Student: The target is a response regulator from Pseudomonadota: MTIQTILVVEPSPIERAQLSSILTTAGYTVTVAGDGEEAVEIARREGPDLILMEVVMPGLNGYQATRALTRSEDESLARIPVILISAKGQDTDKVWGLRQGAIDYLVKPVTEHELLTRIADI

The starting design is an 89-residue minibinder: PTRKEELEEIRKEMEKLADKKEEKAKRAVKKLIKKGKSKKEIAKEVLIAAVEDLEEALAKMEGVKDEDDYHQTYMEIQRSRVQKIIDAN

A model of the two together, with the target as the first chain:
Amino acid sequence: MTIQTILVVEPSPIERAQLSSILTTAGYTVTVAGDGEEAVEIARREGPDLILMEVVMPGLNGYQATRALTRSEDESLARIPVILISAKGQDTDKVWGLRQGAIDYLVKPVTEHELLTRIADI
Amino acid sequence: PTRKEELEEIRKEMEKLADKKEEKAKRAVKKLIKKGKSKKEIAKEVLIAAVEDLEEALAKMEGVKDEDDYHQTYMEIQRSRVQKIIDAN
């Protein structure tokens, strides 16, 4: 599987721009979403190869959005790998995220090297 | 129901689960003490195991709207209870 398109779900415009810059410089095509509801809709419409998902968001949070994708009866949505990104770094937070169907959980701050390495390892 | 009433109901249910799992938690703490684990390591391992207990409980429940509220509430309850068990040994 080759990752070419990445959906970045991040409510903070500054953090969203930082993640987008790292990924576009690395050669990925980036689509963005500002919240969980938008993320699920864009994923359904555009079918990205990977989703980077902030956990803490108003409305539909990152766990809820992940479950909406990974537990979907639409197998094309359920197969999209999700990496959660969050300042919440307790081991119970990480375990909970993986149990929602995410393939990885990165604790902020995430360096450019760490982010790109984790994506390459998919 | 209001948000406050929902959280109160969730807390009551999670207190019952914590009560049900109390002896399991006590045994786990004693076992880890015998293995020479630090208090911090013991709390971590017991709380991670509690996530699995919660998932099993949630799987048997009907009408759960927000599993994350249950997770947050249960971990708050268990962090306090597990610490008391550790301190008692």
């Amino acid at each position: 599987m080759t990752i070419q398109t990445i959906l970045v779900v991040e409510p903070s415009p500054i953090e969203r721009a930082q993640l987008s810059s790292i990924l576009t410089t690395a050669g990925y095509t980036v689509t963005v979403a500002g919240d969980g509801e938008e993320a699920v809709e864009i994923a359904r419409r555009e079918g990205p190869d990977l989703i980077l998902m902030e956990v803490v968001m108003p409305g539909l949070n990152g766990y809820q959005a992940t479950r909406a994708l990974t537990r979907s009866e639409d197998e094309s949505l359920a197969r999209i790998p999700v990496i959660l990104i969050s300042a919440k770094g307790q081991d119970t937070d990480k375990v909970w995220g993986l149990r929602q169907g995410a393939i990885d959980y990165l604790v902020k701050p995430v360096t450019e090297h760490e982010l790109l390495t984790r994506i390459a390892d998919i | 129901p209001t948000r406050k009433e929902e959280l109160e109901e969730i807390r009551k249910e999670m207190e019952k689960l914590a009560d049900k799992k109390e002896e399991k938690a006590k045994r786990a703490v004693k076992k880890l003490i015998k293995k020479g684990k630090s208090k911090k390591e013991i709390a971590k391992e017991v709380l991670i195991a509690a996530v699995e207990d919660l998932e099993e409980a949630l799987a048997k429940m009907e009408g759960v709207k927000d599993e994350d509220d249950y997770h947050q509430t249960y971990m708050e309850i268990q962090r306090s209870r597990v610490q008391k068990i550790i301190d008692a040994n």

How does it sit?

Tutor: It rests mainly on its second and third helices. From helix 2, K44, I48, V51 and E55 cover target D91, T92, V95 and R99. From helix 3, E67, D68 and H71 gather around target W96, while M75 and R79 reach target T92 and Q90. Every structure and binding verdict here is predicted from a modeled interface, not measured.

Student: What happens with E55Y and D68I in the binder?

Tutor: The pair is computed to be strongly unfavorable. E55 forms a salt bridge with target R99. D68 hydrogen-bonds to target N61 and W96, lies against Y63 and pairs with R67. Both negative charges disappear, and the mutant has no reliable modeled placement. The two effects cannot be separated, and the starting design remains the incumbent.

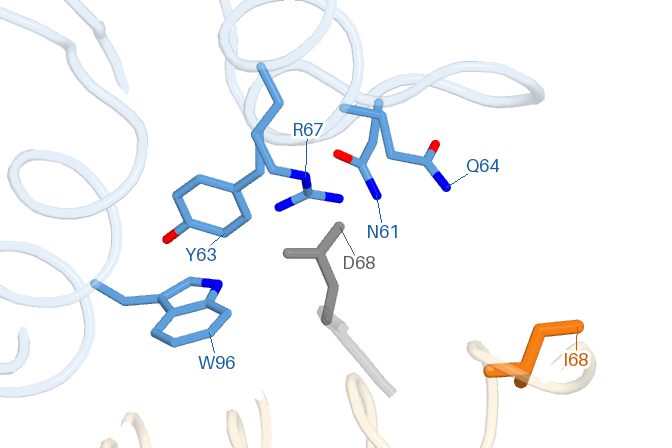
D68I overlaid on the earlier pose, with the old side chain gray, the new one orange, and target N61, Y63, Q64, R67 and W96 blue. These views use one predicted model apiece and draw its polar contacts as dashes; the discussion ignores those that don't recur across predictions.

Student: And D66P?

Tutor: It too is computed to be strongly unfavorable. D66, in the loop before helix 3, hydrogen-bonds to target Q64. Proline cannot offer the same polar side chain and restricts the backbone. Either might explain why no convincing complex emerges.

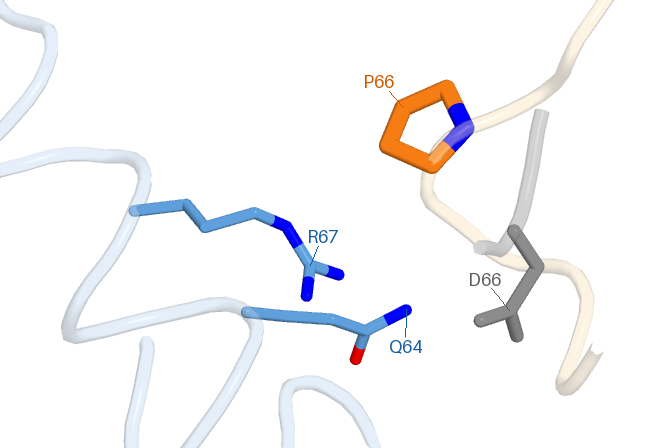
D66P overlaid on the earlier pose, beside target Q64 and R67.

Student: What about L47F, in helix 2?

Tutor: This substitution is computed to be unfavorable. Leucine only grazes target T92, whereas phenylalanine presses against it. Added contact does not explain a loss, though the ring may be awkward to accommodate. L47 stays.

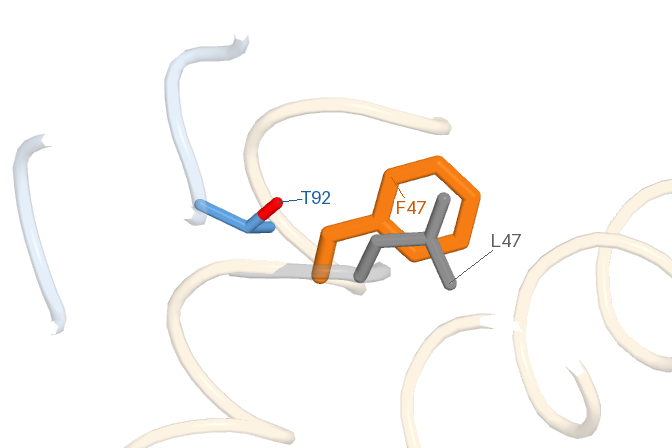
L47F beside target T92.

Student: How does E67P fare?

Tutor: It is computed to be strongly favorable, and this mutant becomes the incumbent. Binder E67 forms a salt bridge with target R71 and touches W96. Proline gives up the bridge but nestles against both target R67 and W96. Its compact ring plausibly suits that surface, and proline is often comfortable at the start of a helix, where it may steady the backbone.

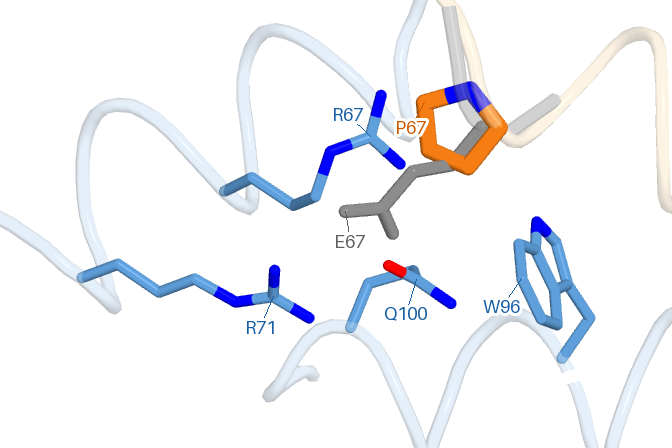
E67P with target R67, R71, W96 and Q100.

Student: What do Q72D and S80P do together?

Tutor: They are computed to be favorable, and both join the incumbent. In helix 3, Q72 hardly reaches target K88, while D72 forms a salt bridge with it, despite the like charge of target D93 nearby. Position 80 has no lasting target contact before or after. The bridge is the likelier contributor, but neither substitution is tested alone.

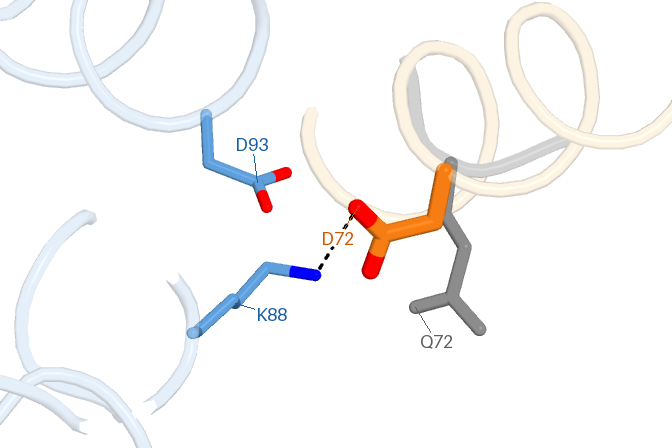
Q72D with target K88 and D93.

Student: And K44T, in helix 2?

Tutor: That is computed to be neutral. In the incumbent, lysine rests against target D91; threonine keeps that contact and adds a hydrogen bond. The two polar side chains seem to serve similarly, and K44 is retained.

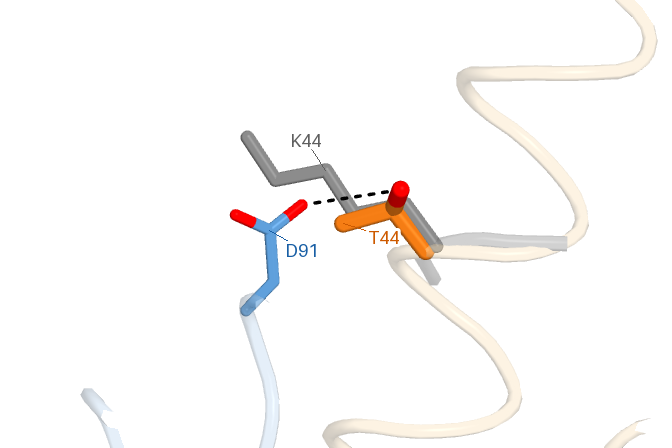
K44T beside target D91.

Student: What about K21M with E55Q?

Tutor: This mutant is computed to be strongly unfavorable and is set aside. K21, in helix 1, makes no persistent target contact. E55 lies against target W96 and R99, pairing with the latter's charge. Glutamine removes that pairing, while methionine might disturb the binder itself. With two substitutions and no dependable placement, the cause stays open.

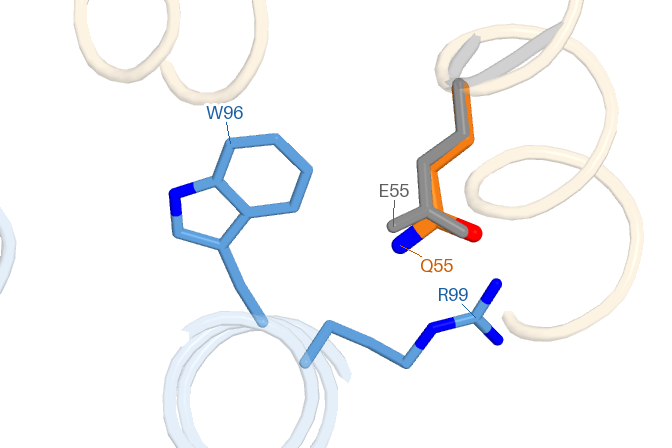
E55Q overlaid on the earlier pose, beside target W96 and R99.

Student: And E55R with L58M?

Tutor: Together they are computed to be neutral, so the incumbent stands. R55 still lies against target W96 and R99, though now positive faces positive. M58 leans on W96, which leucine only brushes. Elsewhere, binder E52 picks up a salt bridge to target R99, while binder V51 and P67 lose contact with target W96 and R67, respectively. Gains may offset losses, and an acid at 55 is evidently dispensable in this combination.

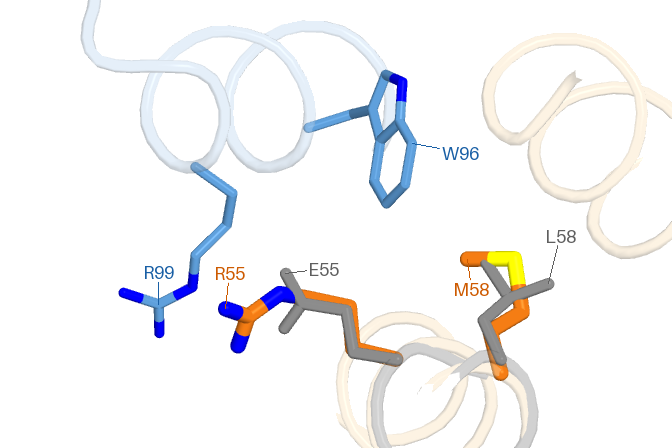
E55R and L58M with target W96 and R99.

Student: What does R79Y do in helix 3?

Tutor: It is computed to be unfavorable, so arginine stays. Both side chains hydrogen-bond to target Q90 and T92 and rest against Q90, so the contacts do not explain the difference.

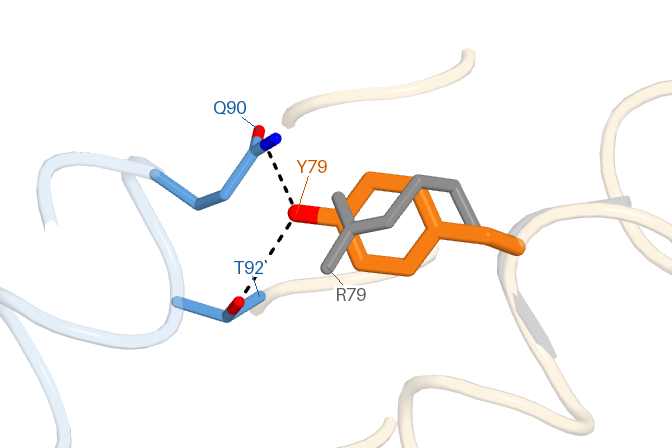
R79Y with target Q90 and T92.

Student: How about E52F, in helix 2?

Tutor: That substitution is computed to be favorable and enters the incumbent. Glutamate has no steady partner on the target, whereas phenylalanine lies across target V95 and R99. The ring probably covers valine's nonpolar surface and arginine's long side chain. This appears to outweigh some lost packing: binder V51 leaves target W96, and binder E55 no longer presses on W96 or R99, though its salt bridge remains.

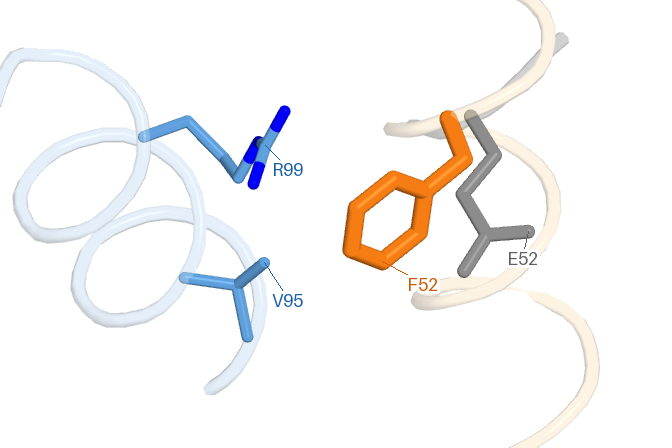
E52F with target V95 and R99.

Student: What happens with D68I and H71R?

Tutor: The combination is computed to be strongly unfavorable and is dropped. Isoleucine cannot reproduce the polar bonds from D68 to target N61, R67 and W96. Binder H71, which lies on target W96 and hydrogen-bonds to the backbone of T92, becomes longer and positively charged. No trustworthy complex is predicted, and either substitution could contribute.

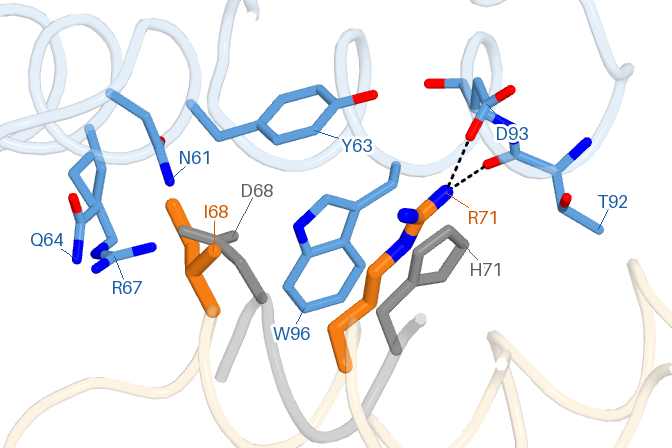
D68I and H71R overlaid on the earlier pose, with target N61, Y63, Q64, R67, T92, D93 and W96.

Student: And D68N alone?

Tutor: Even this is computed to be strongly unfavorable, with no reliable placement. Asparagine is nearly the size of aspartate, but it lacks the charge to pair with target R67, and one accepting oxygen becomes a donor group. That suggests the site formed by target N61, R67 and W96 needs the carboxylate itself. D68 stays.

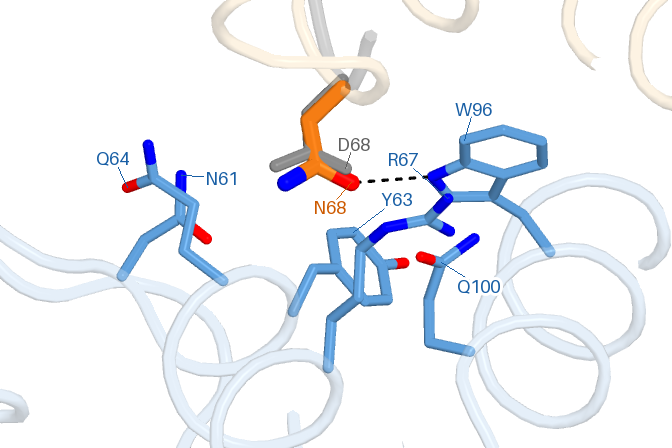
D68N overlaid on the earlier pose, with target N61, Y63, Q64, R67, W96 and Q100.

Student: What if D68N comes with R79K?

Tutor: The result is again computed to be strongly unfavorable, and the binder finds no convincing position. In this incumbent, R79 only skims target Q90 and T92. Since D68N alone does comparable harm, the missing carboxylate is probably explanation enough; lysine brings no evident rescue.

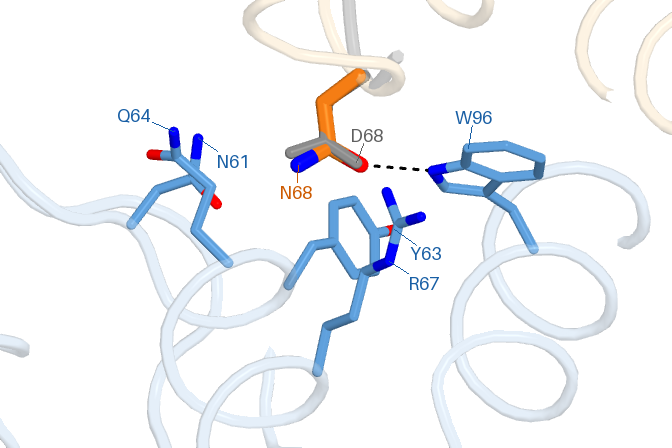
D68N overlaid on the earlier pose, with target N61, Y63, Q64, R67 and W96.

Student: And L58I with D68F?

Tutor: This pair is also computed to be strongly unfavorable, leaving the incumbent unchanged. L58 has only glancing contact with target W96, while phenylalanine at 68 puts a bulky nonpolar ring in place of a network of polar bonds. The mutant cannot be placed reliably. The other results at 68 point toward D68F, although L58I is not isolated.

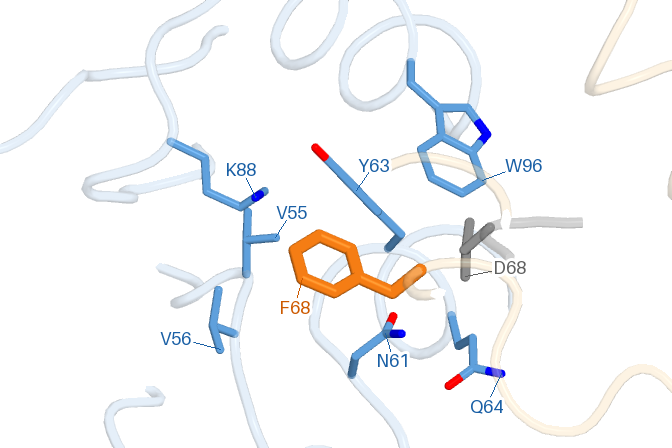
D68F overlaid on the earlier pose, with target V55, V56, N61, Y63, Q64, K88 and W96.

Student: What does H71F do?

Tutor: It is computed to be neutral, so histidine stays. Phenylalanine loses the hydrogen bond to the backbone of target T92 but rests against both T92 and W96. Meanwhile, binder D66 gains a salt bridge to target R67, binder R79 hydrogen-bonds to target Q90 and T92, and binder D72 is no longer close to target D93. Either flat ring seems to suit this spot, perhaps helped by those adjustments.

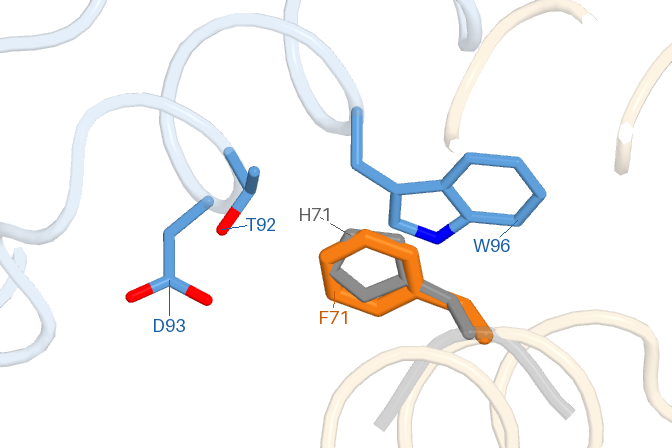
H71F with target T92, D93 and W96.

Student: And R79T?

Tutor: This mutant is computed to be neutral and is not carried forward. Arginine only brushes target Q90 and T92 in the incumbent, and the shorter threonine makes no lasting contact, so there is probably little to lose.

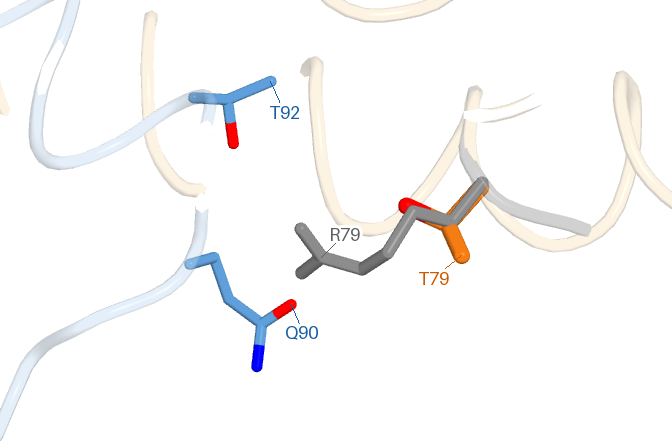
R79T with target Q90 and T92.

Student: Which design ranks highest overall?

Tutor: The one carrying E52F, E67P, Q72D and S80P. It is computed to be strongly favorable relative to the start, and its interface is predicted with confidence.

Its sequence is: PTRKEELEEIRKEMEKLADKKEEKAKRAVKKLIKKGKSKKEIAKEVLIAAVFDLEEALAKMEGVKDPDDYHDTYMEIQRPRVQKIIDAN

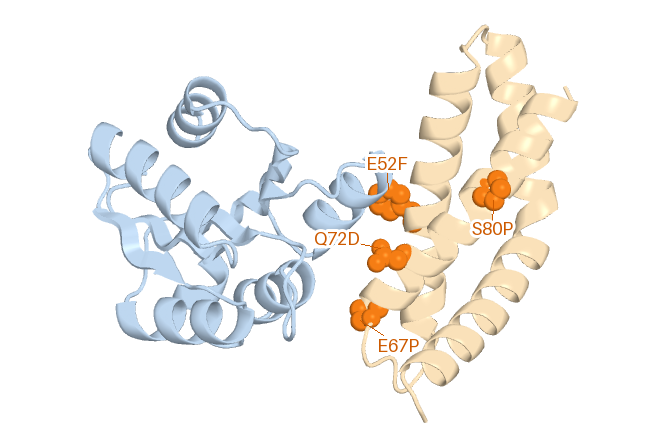
The whole final complex, with the target pale blue, the binder pale orange and side chains that differ from the start as orange spheres.

Student: So what does this target want from a binder?

Tutor: Above all, the predictions favor aspartate at binder position 68, meeting target N61, Y63, R67 and W96. Around it, they favor proline at 67 and a flat ring, histidine or phenylalanine, at 71, both against target W96. Nonpolar I48, V51 and M75 cover target T92 and V95, and phenylalanine at 52 extends that cover to target R99. Binder E55 and D72 supply acids opposite target R99 and K88, though neither is tested alone. Positions 44 and 79 both tolerate threonine.

The predictions argue against replacing D68, even with asparagine, and against proline at 66, phenylalanine at 47 and tyrosine at 79. Rings and prolines are favored only at particular sites, and added contact alone does not ensure better predicted binding.